# Mutational analysis of a nanobody designed against a DUF4174 protein

The target was a DUF4174 domain-containing protein from Hyphomicrobiales.

Target sequence: MFQKYKWEKRLLISYFHNDEFYPIIIEEINRYFMQKSQETEERQLKHIAITRDDFDKNLIPIVNKDTFGLYLVGLDGTLKRYSKDLKLLESLLSVIDSMPMRKMGIKK

Starting nanobody, numbered sequentially along the chain: QLQLVESGGGLVQAGGSMRLSCAASGTISYSIVGWHRQAPGKQRELVAKIFLETTSYDDSVKGRFTISRDNTKNTVYLQMNSLKVEDTAVYYCAAFSPASSQPFYWGQGTQVTVSS

Structure prediction before any mutation:
């Protein structure tokens, strides 16, 4: 499902319960990307929301089917950070900036 | 470690109003915060919960109770109006992540007693 993004994008994958808070969770993440559009574009960062149904149709080895939360995937396609809440948004840019590929100056 | 402290409980006559506060020792902006209550001999039950600007209520309190938050004070409130004797309980504040169905932090509780 995500191999086409390897070496193109870092991914923030959101995987949450389909309950009464699901719409506001996704809206909050999308608001973050709108408000920080320059910063996320500079870091080649893309948000992808997935649901339980995506596991029925696809192989998603980077995301545990039974573990909801946020998954941060690096350019190399490996999991760099998992969080069970949205607090990762507060440190997201600094976490990415600590990655070797980011430090190697892909952005001047 | 996040700590939650409830306050505002006490004795009130039926038909009255009361506001409970849940003060957190740290940021709760991305936590679901819920009020639960436990009446004598009953199981603890969810009353209301809030995440960001979205609220959810048990049917027994809809229209009478309002949950709200002040992120600058890391505090969540429960405004209880039109109180009934059956609202008598220990009220607990709880925090949990949107990725979990179970709370991971509980307050110590505050007693609310509604007299007829």
């Amino acid at each position: 499902m995500f191999q086409k993004y390897k070496w193109e994008k870092r991914l923030l994958i959101s995987y949450f319960h389909n309950d009464e808070f699901y719409p506001i969770i996704i809206e909050e993440i999308n608001r973050y990307f709108m408000q920080k559009s320059q910063e996320t574009e500079e870091r080649q960062l893309k948000h992808i929301a997935i649901t339980r149904d995506d596991f029925d149709k696809n192989l998603i080895p980077i995301v545990n089917k039974d573990t909801f939360g946020l998954y941060l995937v690096g350019l190399d396609g490996t999991l760099k950070r998992y969080s069970k809440d949205l607090k990762l948004l507060e440190s997201l840019l600094s976490v990415i900036d600590s990655m070797p590929m980011r430090k190697m100056g892909i952005k001047k | 470690q996040l700590q939650l402290v409830e306050s505002g409980g006490g004795l009130v006559q039926a038909g009255g109003s009361m506001r409970l506060s849940c003060a957190a020792s740290g940021t709760i902006s991305y936590s679901i915060v819920g009020w639960h209550r436990q009446a004598p001999g009953k199981q603890r039950e969810l009353v209301a919960k809030i995440f960001l600007e979205t609220t959810s209520y048990d049917d027994s309190v809809k229209g009478r109770f309002t949950i709200s938050r002040d992120n600058t004070k890391n505090t969540v409130y429960l405004q209880m109006n039109s109180l009934k004797v059956e609202d008598t309980a220990v009220y607990y504040c709880a925090a949990f992540s949107p990725a979990s169905s179970q709370p991971f932090y509980w307050g110590q509780g505050t007693q609310v007693t509604v007299s007829s």

All structures and binding outcomes were computed, and none was measured.

## Y30K, L52W and T54M

For Y30K, L52W and T54M together, predicted binding was far lower than for the starting nanobody, which remained the reference, the best design so far. In CDR1, Y30 had hydrogen-bonded to target E28 and lain against L86, K87 and E90, while L52 and T54 in CDR2 both touched target I24. The mutant could not be placed reliably, and the loss could not be traced to one mutation.

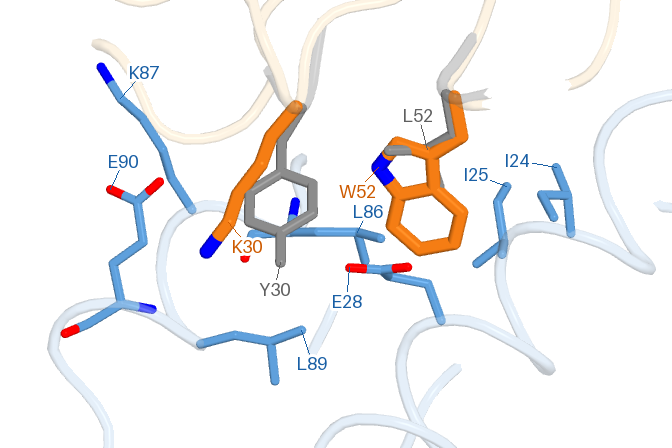
Y30K and L52W overlaid on the earlier pose near target I24, E28 and L86, with old side chains gray, new ones orange and target residues blue. Dashes in these pictures mark polar contacts in a single prediction; some don't hold up in repeat predictions, and the text doesn't count them.

## F51P and P98L

Relative to the reference, F51P with P98L was predicted to bind far worse. F51 in CDR2 had covered the target's hydrophobic F21, I24, I25 and L86, and P98 in CDR3 had met target F16, I25 and D85. No dependable pose emerged, perhaps because adding one proline and removing another reshaped both loops.

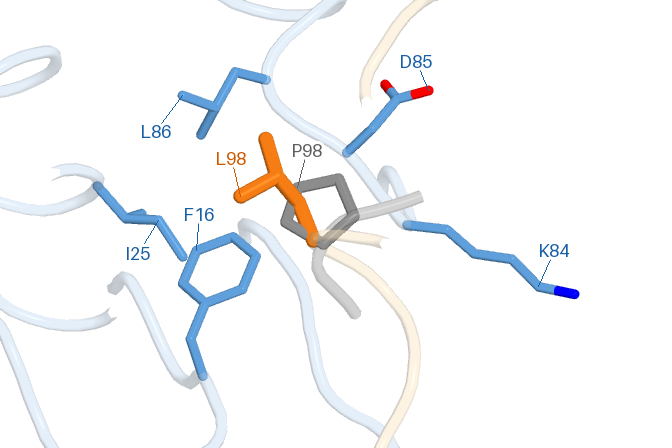
P98L beside target F16, I25 and D85.

## A99L

After A99L, the binder was expected to bind much more loosely. A99 in CDR3 had nestled among target F16, F68 and K84, with its backbone hydrogen-bonded to target H17. Leucine left no credible complex, suggesting that this site had too little room for a large, branched side chain.

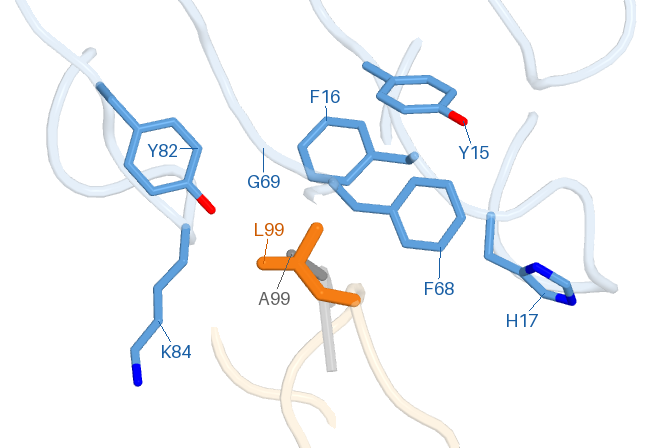
A99L among target F16, H17, F68 and K84.

## P98M

Per the model, P98M probably impaired recognition of the target. Methionine kept proline's partners and also reached target L86. Elsewhere, binder Y30 and F104 gained target L89 and K84, respectively, while binder L52 left target I24. The extra contacts brought no net benefit, possibly because proline's rigidity mattered more.

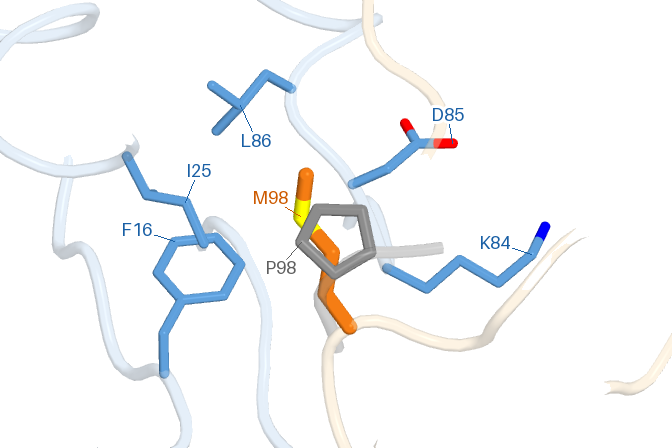
P98M near target F16, I25, D85 and L86.

## A99S

In the model, A99S probably did not alter affinity, and it was not retained. Serine stayed against target F16, F68 and K84, exchanging the hydrogen bond to H17 for one to the K84 backbone. The site apparently had room for a small hydroxyl group.

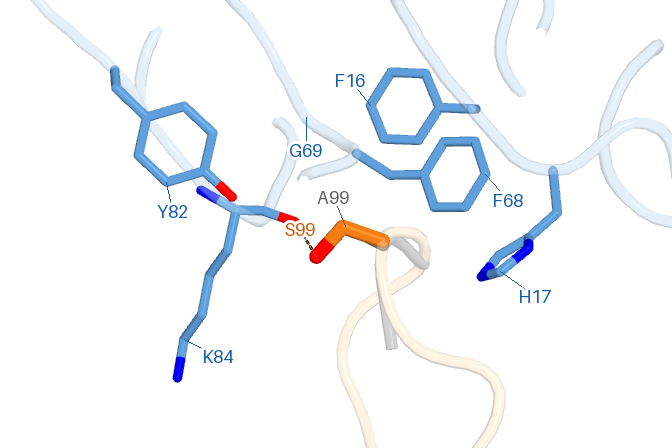
A99S beside target F16, F68 and K84.

## A99N

Introducing A99N gave looser predicted binding. Asparagine hydrogen-bonded to target D19 and the H17 backbone but left K84. In CDR2, T54 lost target I24 and S56 lost target E20, so accommodating the larger side chain may have cost contacts elsewhere.

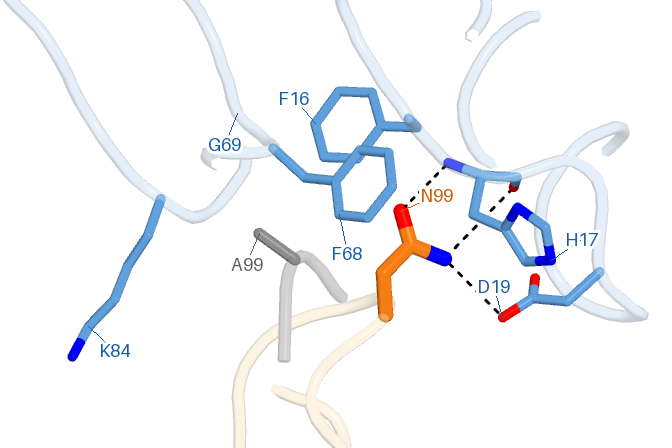
A99N with target H17, D19 and F68.

## K49E and S97K

For K49E with S97K, modelled binding was much lower. K49 in CDR2 had formed a salt bridge with target E20, and S97 in CDR3 had rested on target K84. Each mutation would bring like charges together, although without a reliable pose repulsion remained an inference.

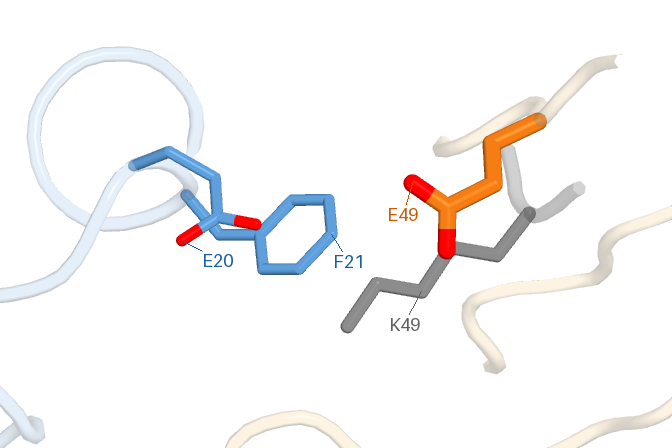
K49E near target E20 and F21.

## I50L and E53D

Compared with the reference, I50L with E53D was predicted to bind far worse. In CDR2, I50 had only grazed target F21, whereas E53 had touched target I24 and formed a salt bridge with R31. The shorter aspartate might not have reached the arginine, or leucine might have disturbed the loop, but no trustworthy pose was available to decide.

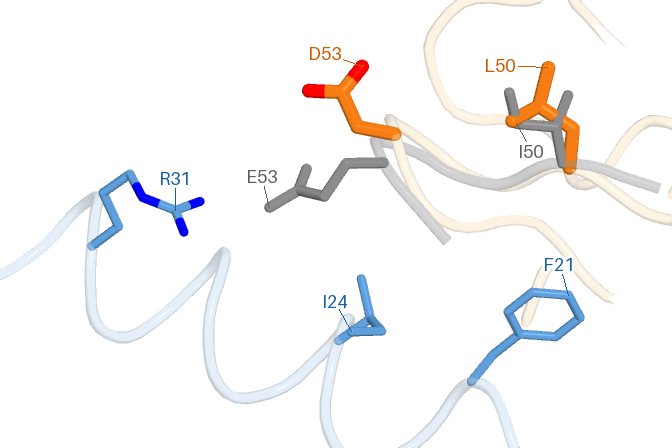
E53D and I50L with target F21, I24 and R31.

## F51L

After F51L, the binder was expected to bind more tightly, and this design became the reference. Leucine kept the contacts with F21, I24 and I25 on the target helix and gave up L86. The contacts alone did not explain the gain, though a smaller hydrophobic side chain may have fitted the helix more easily.

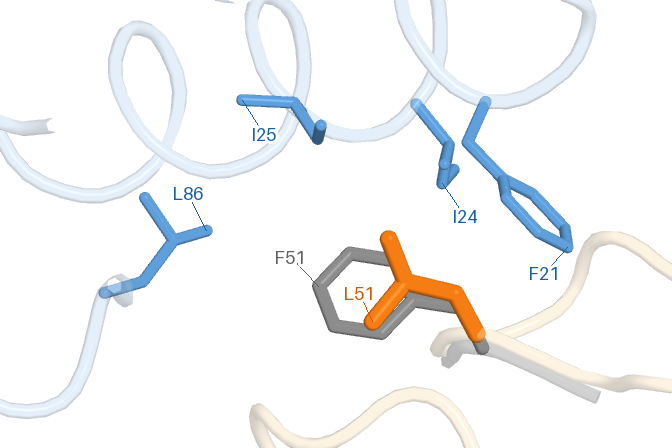
F51L with target F21, I24, I25 and L86.

## L51N and L52D

Per the model, L51N with L52D probably impaired recognition severely. The leucines had together covered target F21, I24, I25 and E28, and the mutant found no convincing pose. Polar replacements presumably suited this largely hydrophobic surface poorly, and target E28 may also have repelled the aspartate.

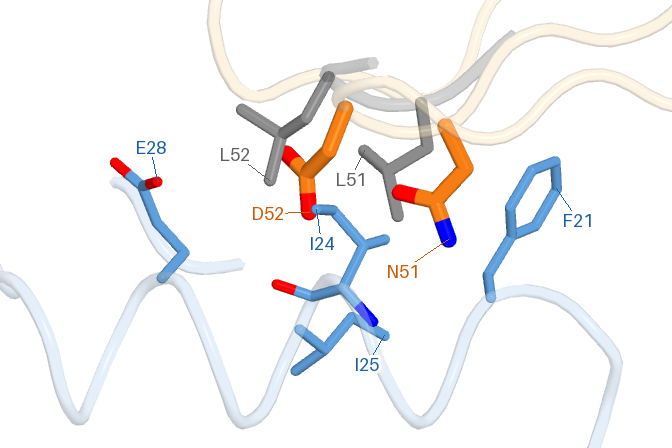
L51N and L52D overlaid on the earlier pose near target F21, I24, I25 and E28.

## S97W and A99L

In the model, S97W with A99L probably lowered affinity sharply. Both original residues had touched target K84, and A99 had also met target F68 and shared a backbone hydrogen bond with K84. The mutant's placement was uncertain. Because A99L had already been very damaging alone, little could be learned about tryptophan.

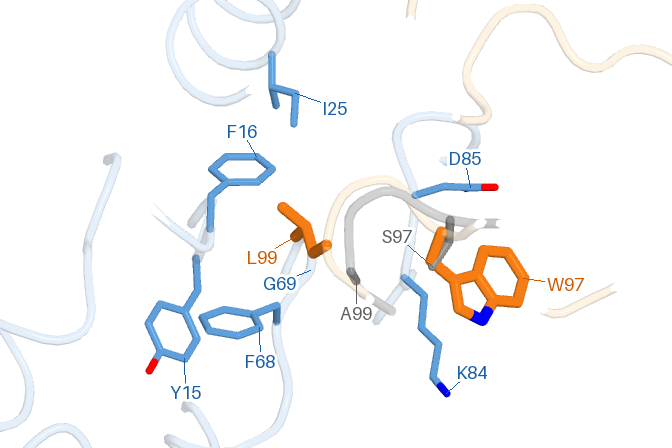
A99L and S97W near target F16, F68 and K84.

## L52R and S97N

Introducing L52R and S97N left predicted binding about steady, and neither was retained. Arginine traded target I24 for L86 and formed a salt bridge with E28, while asparagine only brushed target K84 and D85. As the binder shifted, its Y30 gained a hydrogen bond to target E90 and its K49 lost the salt bridge to target E20. Gains and losses seemed to cancel.

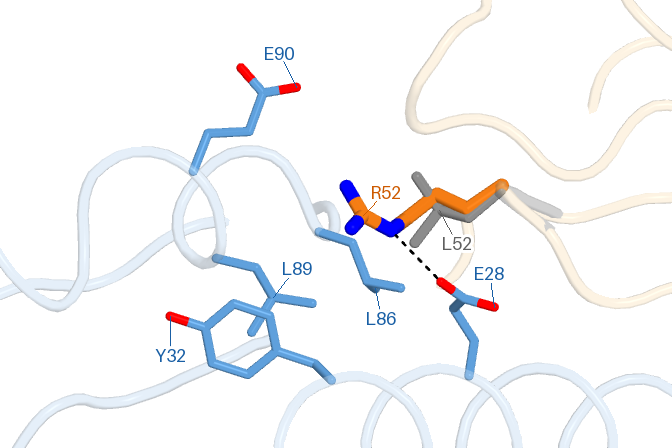
L52R near target E28 and L86, with the old binder overlaid on the new pose.

## P98G

For P98G, predicted binding was far lower. Proline had lain against target F16 and D85, and glycine yielded no well-defined complex. Glycine removes both the packing surface and the backbone restraint. Methionine had preserved the packing and cost less, suggesting that both properties mattered.

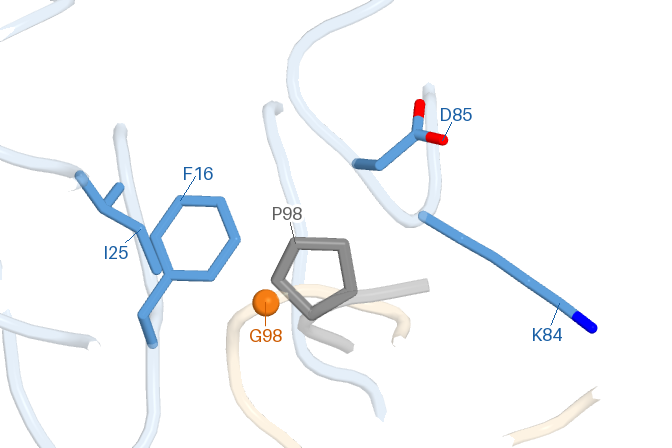
P98G beside target F16, I25 and D85.

## I32V, K49I and S97D

Relative to the reference, the design with I32V, K49I and S97D was predicted to bind worse. In a shifted pose, the shorter V32 in CDR1 scarcely reached target F21. I49 met target F21 and I24 but could not pair with E20, and D97 made little contact with target K84 despite its opposite charge. Their separate effects were unresolved.

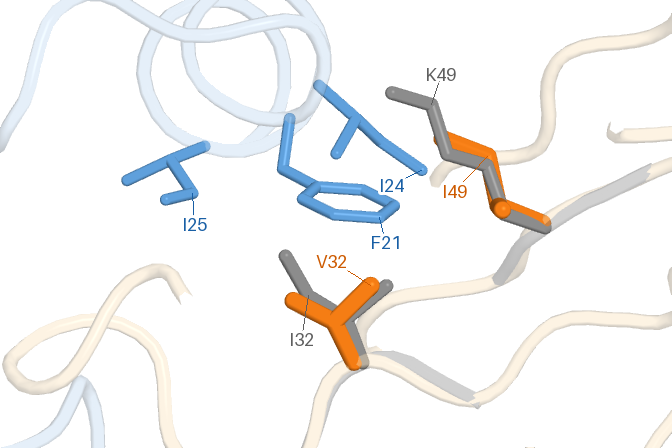
K49I and I32V near target F21, I24 and I25, with the old binder overlaid on the new pose.

## S31L, F96K and S97L

After S31L, F96K and S97L, the binder was expected to bind more tightly, and all three entered the reference. Position 31 in CDR1 made no lasting target contact before or after. In CDR3, K96 reached target F21, which phenylalanine had not, and L97 kept the contact with target K84.

The pose also moved. Binder Y30 left target E28 to touch D85 and hydrogen-bond to E90, and binder I32 gained target I25. Binder L51 lost target F21, and K49 lost its salt bridge to target E20, which thus appeared dispensable in this pose.

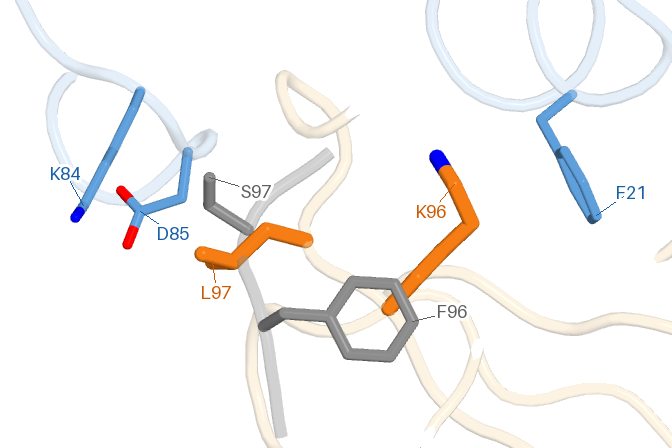
S97L and F96K with target F21, K84 and D85.

## S56G and A99S

Per the model, S56G with A99S probably enhanced recognition, making this the new reference. Position 56 in CDR2 still only skimmed target I24. S99 kept alanine's contacts and added a side-chain hydrogen bond to the backbone of target K84. Binder K49 now bonded to the backbone of target E20, and binder E53 formed a salt bridge with target R31. A99S had been neutral in the starting design, so the gain could have come from glycine, from serine in its new setting, or from both.

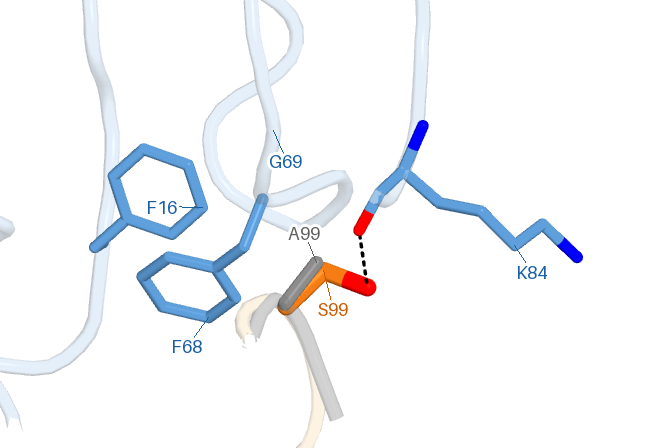
A99S among target F16, F68, G69 and K84.

## K96F

In the model, the reversion K96F probably lowered affinity, so lysine stayed. Both side chains touched target F21, and the contacts did not explain the difference. Lysine's flexible, charged chain may have suited the aromatic ring better. This single mutation supported a contribution from K96 in its own right.

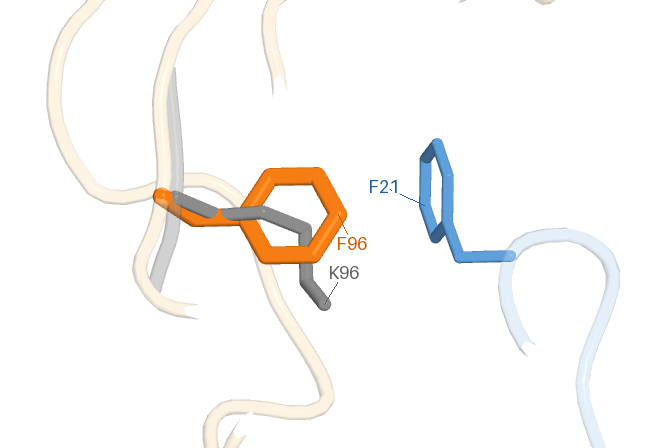
K96F beside target F21.

## L51F, G56Y and S101G

Introducing L51F, G56Y and S101G gave much looser predicted binding. Phenylalanine exchanged target L86 for F21, tyrosine found no stable partner, and glycine in CDR3 largely gave up serine's contact with target H17. The pose shifted, parting binder I32 from target I25 and framework L46 from target F21, although binder K49 regained its salt bridge. The result agreed with the earlier preference for L51 without isolating it.

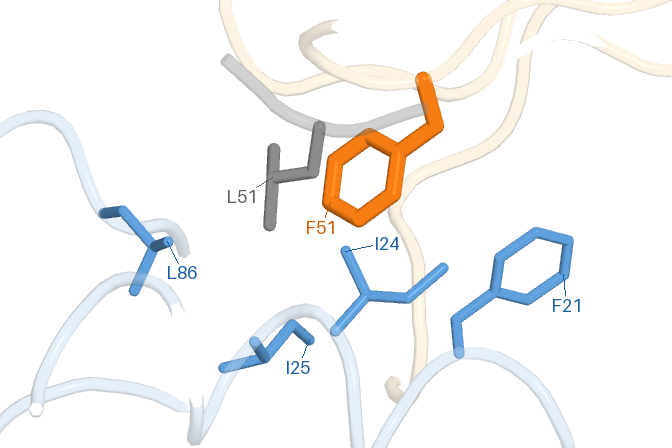
L51F with target F21, I24, I25 and L86.

## L51M and T54K

For L51M with T54K, predicted binding was lower, and the reference stood. Methionine gained target F21 but lost I24 and L86. T54 had hydrogen-bonded to target E28 and R31, whereas lysine lay against E20, F21 and I24 without those bonds. The binder moved and its Y30 lost the bond to target E90, suggesting a partial return to the starting pose.

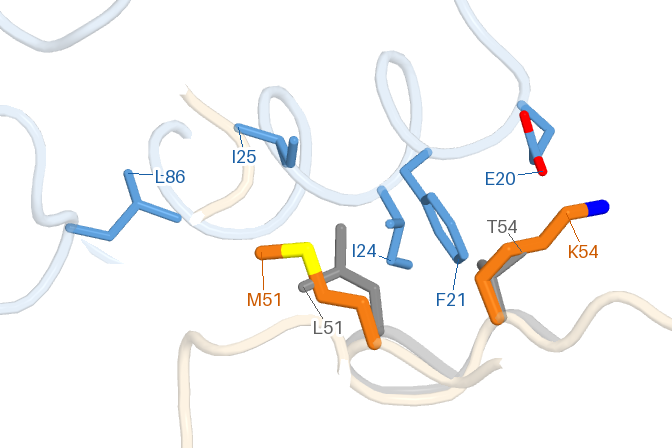
T54K and L51M near target E20, F21, I24 and I25, with the old binder overlaid on the new pose.

## S31L, F51L, S56G, F96K, S97L and A99S combined

The best design carried these six mutations. Its interface was modelled with confidence, and it was predicted to bind far better than the starting nanobody.

Final sequence: QLQLVESGGGLVQAGGSMRLSCAASGTISYLIVGWHRQAPGKQRELVAKILLETTGYDDSVKGRFTISRDNTKNTVYLQMNSLKVEDTAVYYCAAKLPSSSQPFYWGQGTQVTVSS

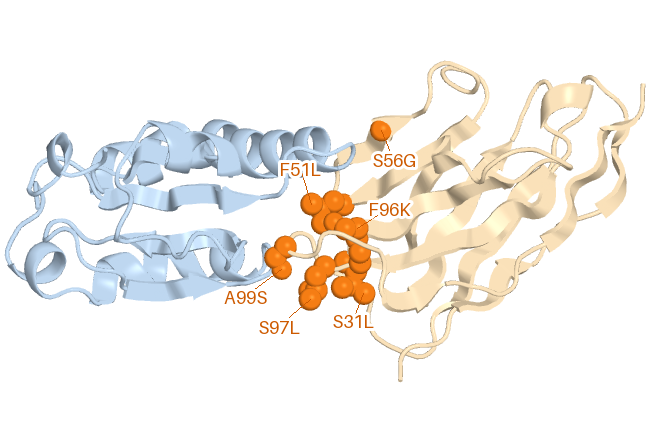
The final complex, with the target pale blue, the binder pale orange and side chains that differ from the start as orange spheres.

The predictions favored hydrophobic cover for target F21, I24, I25 and L86, supplied by binder I32, L46, L51 and L52, with leucine preferred to phenylalanine at 51. In CDR3, they favored lysine over phenylalanine at 96 beside target F21, a rigid proline at 98 against target F16 and D85, and a small alanine or serine at 99 between target F68 and K84. Polar contacts bordered this core, linking binder Y30 to target E90, K49 to the target's E20 backbone, E53 to target R31, and T54 to target E28 and R31, although none of these positions was tested alone.

The clearest changes to avoid were replacing P98, enlarging residue 99 beyond serine and restoring F96. Designs with proline at 51, polar residues at both 51 and 52, or like charges facing target E20 and K84 were also strongly disfavored, though only as combinations. Added contacts or salt bridges did not by themselves ensure better predicted binding.